The antibody Fv covered a mixed surface on a DUF5640 domain-containing protein from Planococcaceae: a loop carrying an exposed aspartate, a hydrophobic patch of methionine and phenylalanines, and strands bearing lysine and arginine. All structures and binding effects described here were computed rather than measured.

Target sequence: MKWMRVLPIVLLTFLLAACGDSQLNLEGEWDANGSDGVAGSFDFKNNDLLTMDFGAMKFSYEWEVKGNQLHIVDKKDGEVKRDYFYEIEQHDKENITLYELDEDGKRVEGATIKLSK

Starting antibody: VH: DVQLQESGPSLVKPSQTLSLTCSVTGDFRRLRFWSWIRKFPGNRLEYMGYVDDDGETFYNPSLKSRISITRDTSKNQYYLDLNSVTTEDTATYYCANYFGGYWGQGTLVTVSA VL: DIVLTQSPATLSVTPGNSVSLSCRASQSVGKFLHWYQQKSHESPRLLIKAASIRLSGIPSRFSGSGSGTDFTLSINSVETEDFGMYFCQQGYNENITFGGGTKLEIK

In silico complex, binder last:
């Protein structure tokens, strides 16, 4: 019966490794510069909390990265009010561009956010 | 790629309500907060207020109970109502996104008997 | 209200020379100070955001500096297209305010 215990562990380890390899540099505080005039800071915390600070306006979202896509979720009372998808383009460790995605997964022209450290 | 255009009357009589529409075109999806700003004769700019993604508003205290900013997200249109106008409300009115990257061309509204 | 005081009110310059425009806030606004240009018969155009971040498409001769209460917009080698009004704006609190403007005119 020991053979059956090893098989589930191997499958679980493989799946975790495959999911864990993308987007290593997103965590932490970034200066944000959006094409729409957004200017402030994004802080991607390791507890899936994203805070956006624009001075007079501050927002809190849940965030996750899957592949090269950032998913930002706005919840109220445990329910999703809205969400946003971005394609992540990492230029180097300190420079990232987020491209807003439409419902078909295509980049929205002129809708970018540049993140820098 | 994002364009804003103000529309409405260019002449309003004192004591009436000034009503303007901002029409937004383009594929802008995030942080859709929309503002109204006016420029008086003599180059003074005044921020009037905004509406956020939840329909919540902020109004300049100097405009207090006279102002209403509303939206119809299905039409991508945003509205300014300013009640009980006087000649001091004569200005060029702009809609813009909150963050200031997109502006309409402006519309001159004259308040005159 | 946060009062933004711009100086000078009018600045006359010969094209090719450099200028600095001042904006002083009545209280700290951190880095949430923005600069707009408005030419005659045009809408305001955002130049600099968050004190020093130049908007895409803005010529590199424009730069911004400062934090807290004292801010500067610099224009190196002024061109004829740069003449017009310049406004600072704070976005630190909800009651957004503009400065009174600086008119940049040909000497």
């Amino acid at each position: 019966m020991k053979w059956m215990r090893v098989l589930p562990i191997v499958l679980l380890t493989f799946l975790l490794a495959a999911c864990g390899d993308s987007q290593l540099n997103l965590e932490g505080e970034w200066d944000a510069n959006g094409s729409d005039g957004v200017a402030g800071s994004f802080d991607f915390k390791n507890n899936d909390l994203l805070t956006m600070d624009f001075g007079a306006m501050k927002f809190s979202y849940e965030w996750e990265v899957k592949g090269n896509q950032l998913h930002i979720v706005d919840k109220k009372d445990g329910e999703v009010k809205r969400d946003y998808f971005y394609e992540i383009e990492q230029h180097d460790k300190e420079n990232i561009t987020l491209y807003e995605l439409d419902e078909d997964g295509k980049r929205v022209e002129g809708a970018t956010i540049k993140l820098s450290k | 790629d994002v364009q804003l255009q103000e529309s409405g009357p260019s002449l309003v009589k004192p004591s009436q309500t000034l009503s303007l529409t901002c029409s937004v075109t383009g594929d802008f999806r995030r942080l859709r907060f929309w503002s109204w700003i006016r420029k008086f004769p003599g180059n003074r700019l005044e921020y009037m207020g905004y509406v956020d993604d939840d329909g919540e508003t902020f109004y300049n205290p100097s405009l207090k109970s006279r102002i209403s900013i509303t939206r119809d997200t299905s039409k991508n249109q945003y509205y300014l109502d300013l009640n009980s106008v006087t000649t001091e409300d004569t200005a060029t009115y702009y809609c813009a996104n909150y963050f200031g990257g997109y502006w309409g061309q402006g519309t001159l509204v004259t308040v005159s008997a | 209200d946060i009062v933004l005081t711009q100086s000078p009110a009018t600045l006359s310059v010969t094209p090719g020379n450099s200028v600095s425009l001042s904006c002083r806030a009545s209280q700290s606004v951190g880095k949430f100070l923005h600069w707009y240009q408005q030419k005659s018969h045009e809408s305001p155009r955002l130049l600099i955001k968050a004190a020093s971040i130049r908007l895409s498409g803005i010529p590199s001769r424009f730069s911004g500096s400062g934090s807290g209460t004292d801010f500067t917009l610099s224009i190196n080698s002024v061109e004829t297209e740069d003449f017009g009004m310049y406004f600072c704006q704070q976005g630190y609190n909800e009651n957004i305010t503009f400065g009174g403007g600086t008119k940049l005119e040909i000497k």

Numbering runs sequentially along each chain. Antibody residues are marked heavy-chain or light-chain, and all others belong to the target. Each trial was compared with the parent, the best design up to that point.

## Trial 1

Heavy-chain Arg30Lys, Leu31Val and Asp54Tyr accompanied light-chain Phe32Val. The arginine had formed salt bridges with Asp36 and Glu100, and the aspartate with Lys81 and Arg82, while both hydrophobic residues touched Phe54.

The result was a predicted loss. The lysine held no steady contact, both valines only grazed the target, and the tyrosine hydrogen-bonded to Asp74. That bond probably could not replace the lost charge pairs and packing.

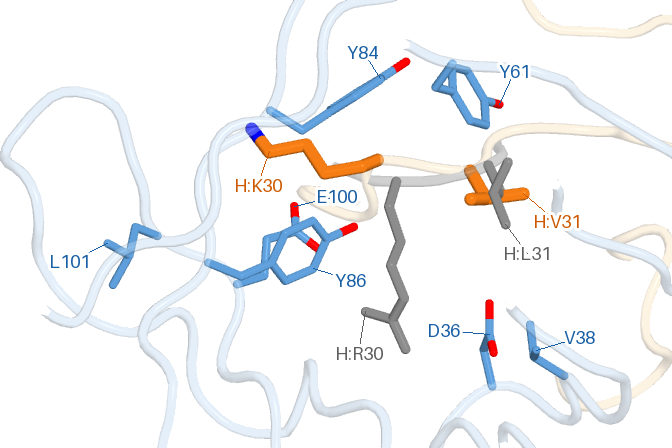
Heavy-chain Arg30Lys and Leu31Val near Asp36 and Glu100, with old side chains gray, new ones orange and target residues blue. Each close-up shows one of several predicted models, with close polar atoms joined by dashes; the text goes by what most predictions agree on, which may be fewer bonds.

## Trial 2

Heavy-chain Asp53Ser, Gly100Arg and Tyr102Leu joined light-chain Leu55Ala. The aspartate had hydrogen-bonded to Arg82 and Tyr84, the tyrosine and, faintly, the glycine met Asp36, and the leucine brushed Gly34.

This was a far poorer predicted binder. It could not be placed reliably on the target, so no contacts explain the loss.

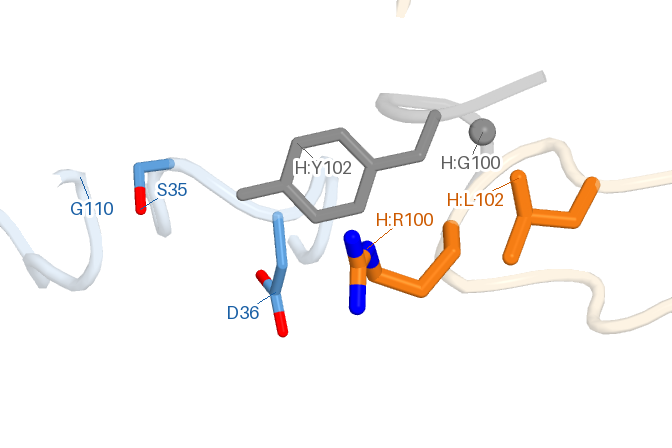
Heavy-chain Gly100Arg and Tyr102Leu near Ser35 and Asp36.

## Trial 3

Heavy-chain Phe99Leu and light-chain Phe32Val replaced two rings that lay against Phe54. The first also covered Gly37 and Val38, the second Gly55.

The swaps were predicted to destabilize the complex. The leucine kept Gly37 and Val38 but missed Phe54, which the valine scarcely reached. Smaller side chains apparently left that target ring poorly covered.

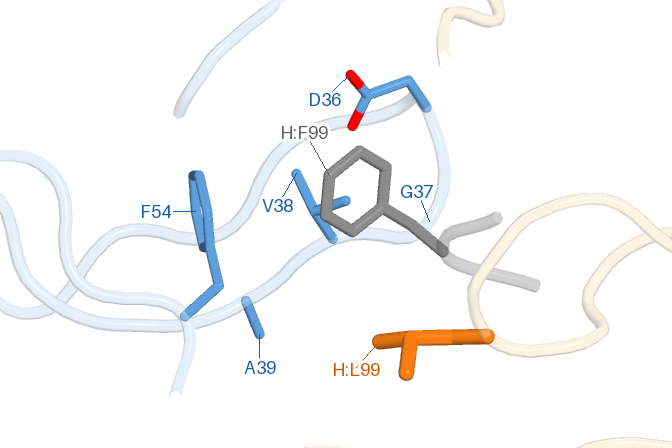
Heavy-chain Phe99Leu beside Gly37, Val38 and Phe54.

## Trial 4

Heavy-chain Phe28Met and Tyr98Leu changed residues resting on Asp36 and Met57, respectively.

Together they were expected to hurt. Neither replacement made steady contact, and the antibody shifted on the target, suggesting that one or both rings had helped seat it.

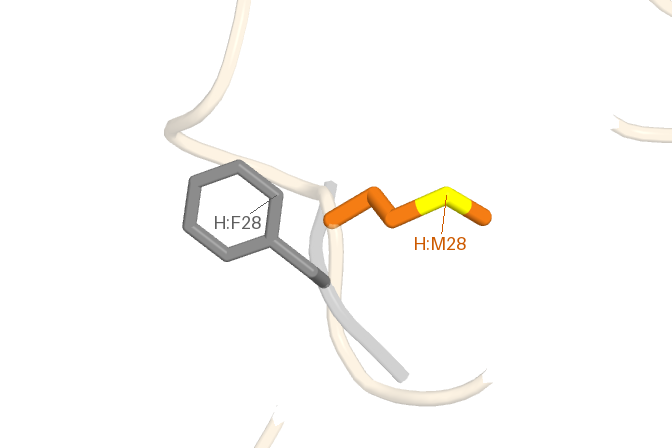
Heavy-chain Phe28Met, with the parent laid onto the new pose and no target residue close enough to draw.

## Trial 5

Heavy-chain Asp27Asn altered a contact with Val108, and light-chain Gly91Ile added a side chain where the backbone hydrogen-bonded to Ala56.

The pair gave a predicted gain and was carried forward. The isoleucine kept the backbone bond, while the asparagine only skimmed Val108 and Glu109. Light-chain Lys49 gained contacts with Asp36 and Val38, although heavy-chain contacts with Glu100 thinned. A subtle resettling may have helped, but neither swap was tested alone.

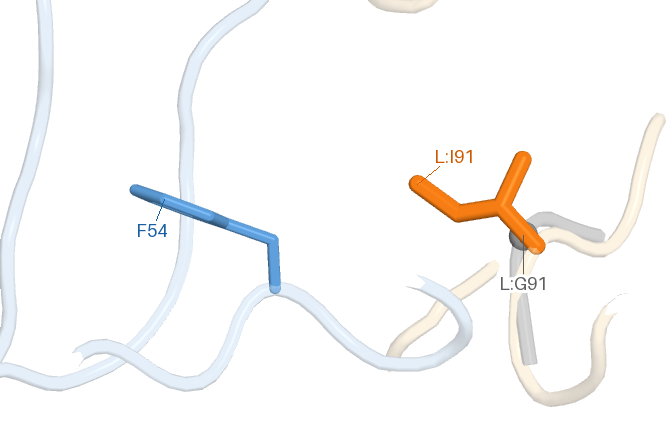
Light-chain Gly91Ile near Phe54.

## Trial 6

Heavy-chain Tyr98Phe removed a hydroxyl from the CDR-H3 ring against Met57, and heavy-chain Gly101Leu enlarged a residue that hardly reached Gly37.

These swaps were predicted to stabilize the complex and entered the parent. The phenylalanine stayed on Met57, the leucine lay against Asp36, and heavy-chain Arg32 gained a hydrogen bond to Tyr84. Fuller coverage of the Asp36 loop was a plausible cause.

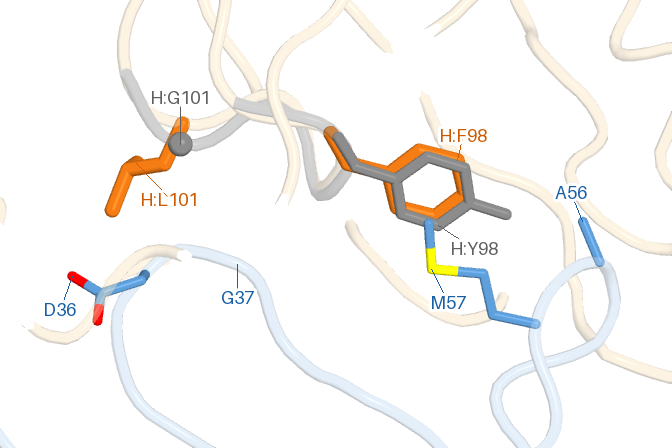
Heavy-chain Tyr98Phe and Gly101Leu with Asp36, Gly37 and Met57.

## Trial 7

Heavy-chain Phe98Leu changed the ring on Met57, and light-chain Phe32Tyr the ring on Asp53, Phe54 and Gly55.

A predicted loss followed. The leucine still met Met57, and the tyrosine hydrogen-bonded to the target's Asp53 backbone. However, heavy-chain Asn97 and Tyr102 lost their bonds to Asp36, so the cost may have arisen away from the swapped sites.

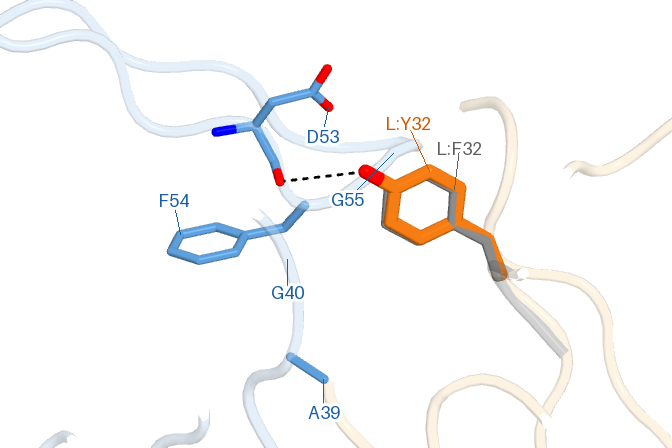
Light-chain Phe32Tyr beside target Asp53, Phe54 and Gly55.

## Trial 8

Heavy-chain Asn27Asp, Leu31Ile and Trp34Leu came with light-chain Asn93Ser. In that order, the old residues had brushed Val108 and Glu109, rested on Asp36, made no steady contact, and grazed Ala56.

This better predicted binder became the parent. The new residues hardly touched the target, but salt bridges formed from heavy-chain Arg30 to Glu100 and from heavy-chain Asp53 to Arg82. The benefit was probably indirect, perhaps through the shape of CDR-H1.

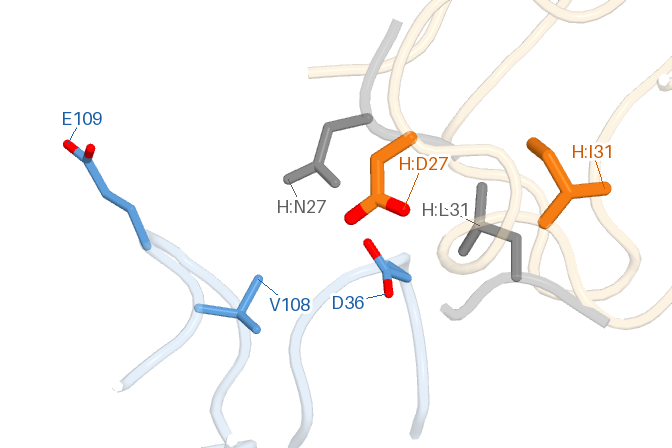
Heavy-chain Asn27Asp and Leu31Ile near Asp36, Val108 and Glu109.

## Trial 9

Heavy-chain Phe99Thr was combined with light-chain Lys49Trp, Ile91Asp and Tyr92Val. The phenylalanine had covered Gly37, Val38 and Phe54, and the framework lysine hydrogen-bonded to Asn33, Gly34 and Val38. The other two made backbone bonds with Ala56.

The predicted loss was large. The antibody shifted, the threonine missed Phe54, the tryptophan traded the lysine's bonds for one to Ala39, and only the aspartate kept its Ala56 bond. Several anchors had probably been disturbed at once.

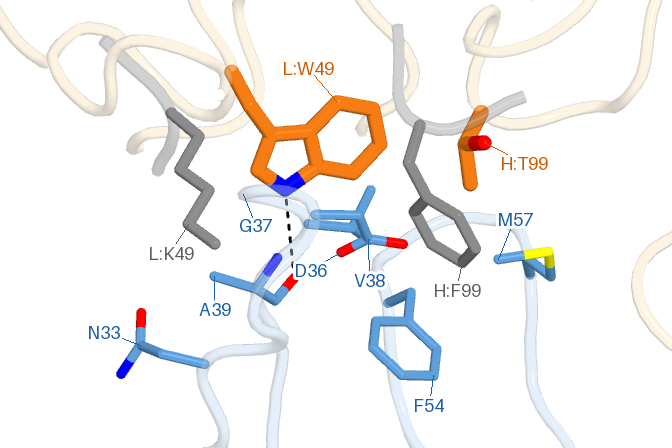
Light-chain Lys49Trp and heavy-chain Phe99Thr with Asn33, Val38, Ala39 and Phe54.

## Trial 10

Heavy-chain Arg30Gly removed the side chain bridging Asp36 and Glu100, while heavy-chain Asn97Arg replaced a hydrogen-bond partner of the Asp36 backbone.

The combination was expected to hurt greatly. The glycine only skimmed Tyr84 and Glu100, and the new arginine found no steady partner. Positive charge seemed useful only where it could reach the target's acids.

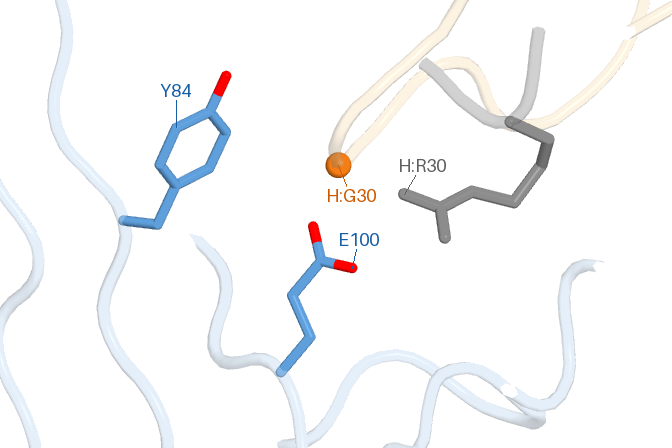
Heavy-chain Arg30Gly near Tyr84 and Glu100, with the parent laid onto the new pose.

## Trial 11

Heavy-chain Leu101Asn made a residue against Asp36 polar, and light-chain Glu94Leu made one that grazed Ala56 hydrophobic.

The variant was a poorer predicted binder. The asparagine bonded to the Gly37 backbone and the leucine settled on Ala56. Those additions may have been outweighed when heavy-chain Asn97 lost its bond to Asp36 and heavy-chain Asp53 its salt bridge to Arg82.

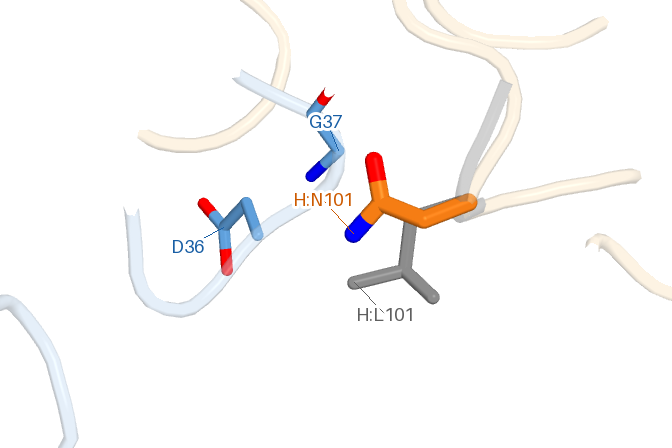
Heavy-chain Leu101Asn beside Asp36 and Gly37.

## Trial 12

Heavy-chain Phe98Met and light-chain Ile96Thr changed the residues against Met57 and Ala56, respectively.

They were predicted to destabilize the complex. The methionine kept contact with Met57, but the smaller, more polar threonine let go of Ala56. The hydrophobic fit around this loop had probably loosened.

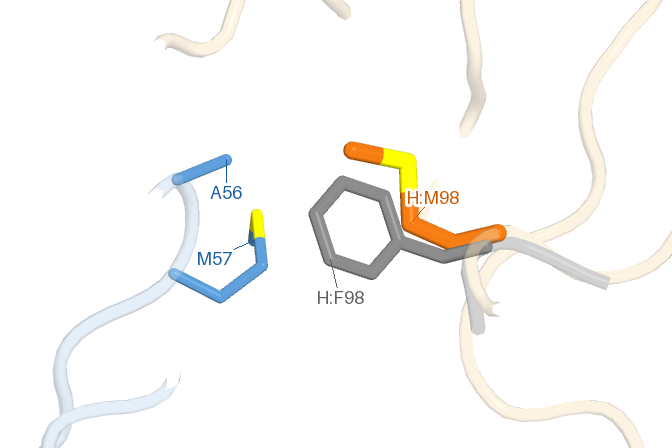
Heavy-chain Phe98Met with Ala56 and Met57.

## Trial 13

Heavy-chain Phe33Trp enlarged a ring on Met57 and Phe59, and heavy-chain Tyr102Ser shortened a residue that lay against Asp36 and hydrogen-bonded to it.

The outcome was a predicted loss. The tryptophan kept both partners, but the serine lost contact and heavy-chain Arg30 lost its Asp36 salt bridge. Reduced contact with Asp36 was the likeliest explanation.

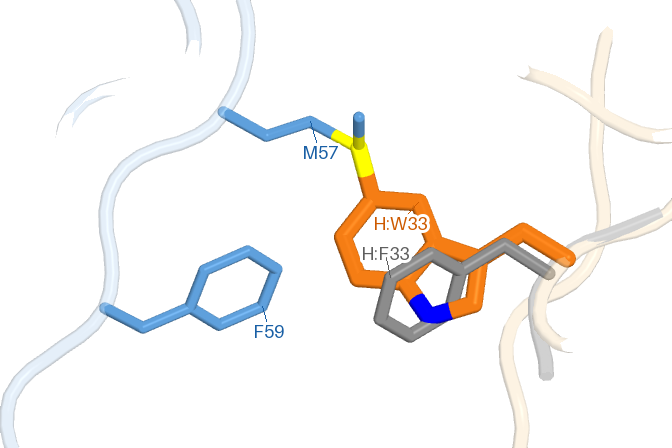
Heavy-chain Phe33Trp against Met57 and Phe59.

## Trial 14

Light-chain Phe32Trp widened the ring over target Asp53, Phe54 and Gly55, while light-chain Ser93Thr altered a faint contact with Ala56.

Predicted binding was about unchanged, and the parent stayed. The tryptophan also reached Ala39 and Gly40, and the threonine remained peripheral. Light-chain Tyr92 lost its backbone bond to Ala56, possibly cancelling the extra packing.

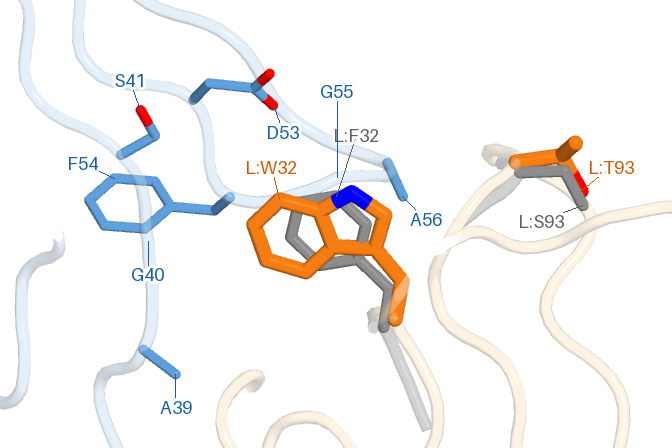
Light-chain Phe32Trp and Ser93Thr near Ala39, Gly40, Phe54 and Ala56.

## Trial 15

Light-chain Phe32Tyr revisited the same ring, now with light-chain Tyr92Gly at a residue whose backbone bonded to Ala56.

The pair was predicted to be roughly neutral and was not kept. The new tyrosine reached Gly40 and bonded to the target's Asp53 backbone, and light-chain Lys31 paired with Asp31, perhaps offsetting the Ala56 bond that the glycine lost. This hinted that heavy-chain Phe98Leu had been the costlier swap in trial 7.

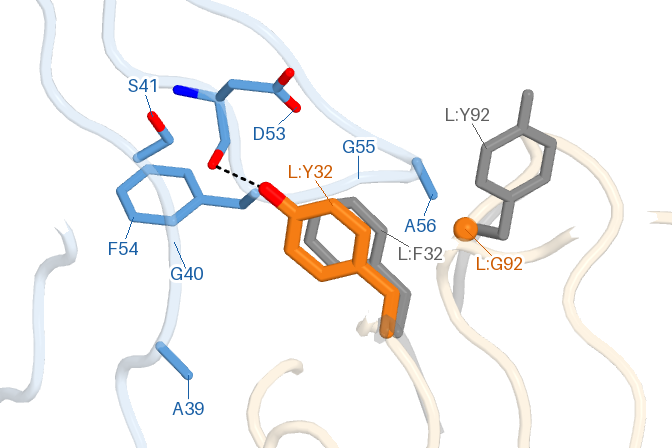
Light-chain Phe32Tyr and Tyr92Gly near target Gly40, Asp53 and Ala56.

## Trial 16

Heavy-chain Phe99Ile replaced the ring on Gly37, Val38 and Phe54, and light-chain Ile91Tyr changed a backbone partner of Ala56.

The swaps were predicted to destabilize the complex severely. The tyrosine kept the backbone bond, but the isoleucine missed Phe54, and heavy-chain Asn97 and Tyr102 lost their Asp36 bonds. Like leucine and threonine earlier, isoleucine seemed unable to span both target loops, though none was tested alone.

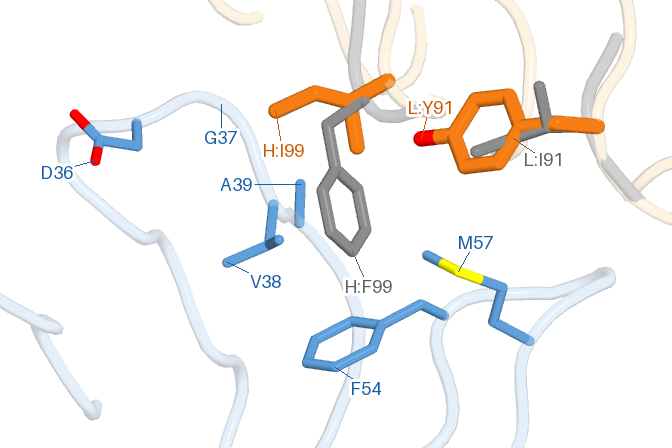
Heavy-chain Phe99Ile and light-chain Ile91Tyr with Gly37, Val38 and Phe54.

## Trial 17

Heavy-chain Phe98Tyr and Leu101Gly restored the starting residues at sites touching Met57 and Asp36.

The reversal was expected to hurt. The tyrosine still met Met57, but the glycine only brushed Asp36 and Gly37, and heavy-chain Arg30 lost its Glu100 salt bridge. As in trial 6, fuller packing around Asp36 appeared to matter.

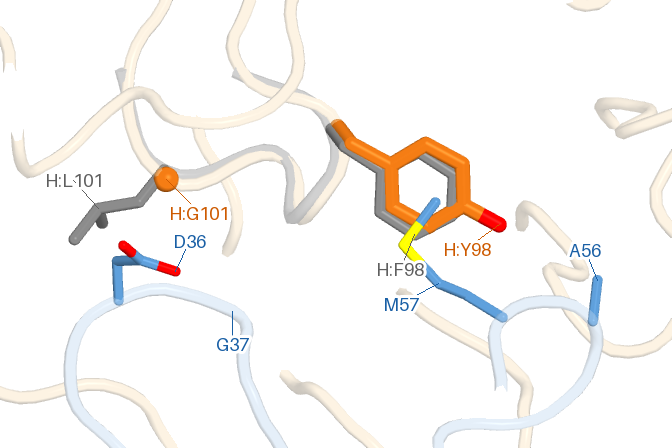
Heavy-chain Phe98Tyr and Leu101Gly near Asp36 and Met57, with the parent laid onto the new pose.

## What the predictions favor

The best design came from trial 8 and was a far better predicted binder than the start. It carried heavy-chain Leu31Ile, Trp34Leu, Tyr98Phe and Gly101Leu with light-chain Gly91Ile and Asn93Ser. Heavy-chain position 27 had returned to aspartate.

Final antibody: VH: DVQLQESGPSLVKPSQTLSLTCSVTGDFRRIRFLSWIRKFPGNRLEYMGYVDDDGETFYNPSLKSRISITRDTSKNQYYLDLNSVTTEDTATYYCANFFGLYWGQGTLVTVSA VL: DIVLTQSPATLSVTPGNSVSLSCRASQSVGKFLHWYQQKSHESPRLLIKAASIRLSGIPSRFSGSGSGTDFTLSINSVETEDFGMYFCQQIYSENITFGGGTKLEIK

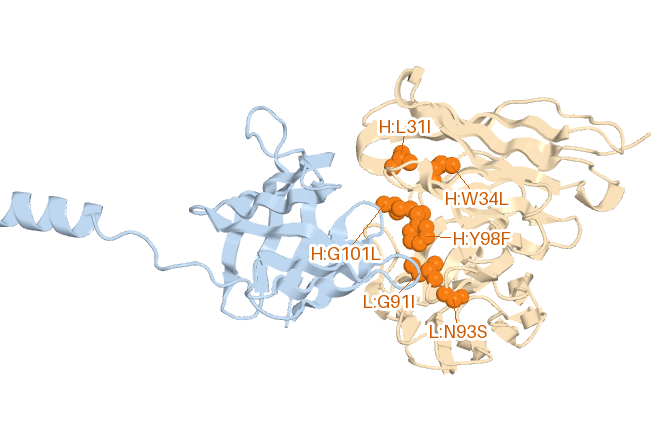
The final complex, with the target pale blue, the antibody pale orange and side chains that differ from the start as orange spheres.

The predictions favor matched charges: heavy-chain Arg30 between Asp36 and Glu100, and heavy-chain Asp53 and Asp54 facing the basic patch of Lys81 and Arg82. They also favor surrounding the Asp36 loop with hydrogen bonds from heavy-chain Asn97 and Tyr102 and light-chain Lys49, plus hydrophobic bulk at heavy-chain 101.

On the hydrophobic patch, they favor phenylalanines at heavy-chain 33, 98 and 99 and an aromatic ring at light-chain 32, where tyrosine and tryptophan also appeared tolerable. Ala56 was held by backbone bonds from light-chain 91 and 92 and by packing from light-chain Ile96.

Because every trial combined swaps, these single-position preferences remain inferences. The predictions argue against shrinking the rings around Phe54, giving up salt bridges, or adding a new contact at the expense of those around Asp36.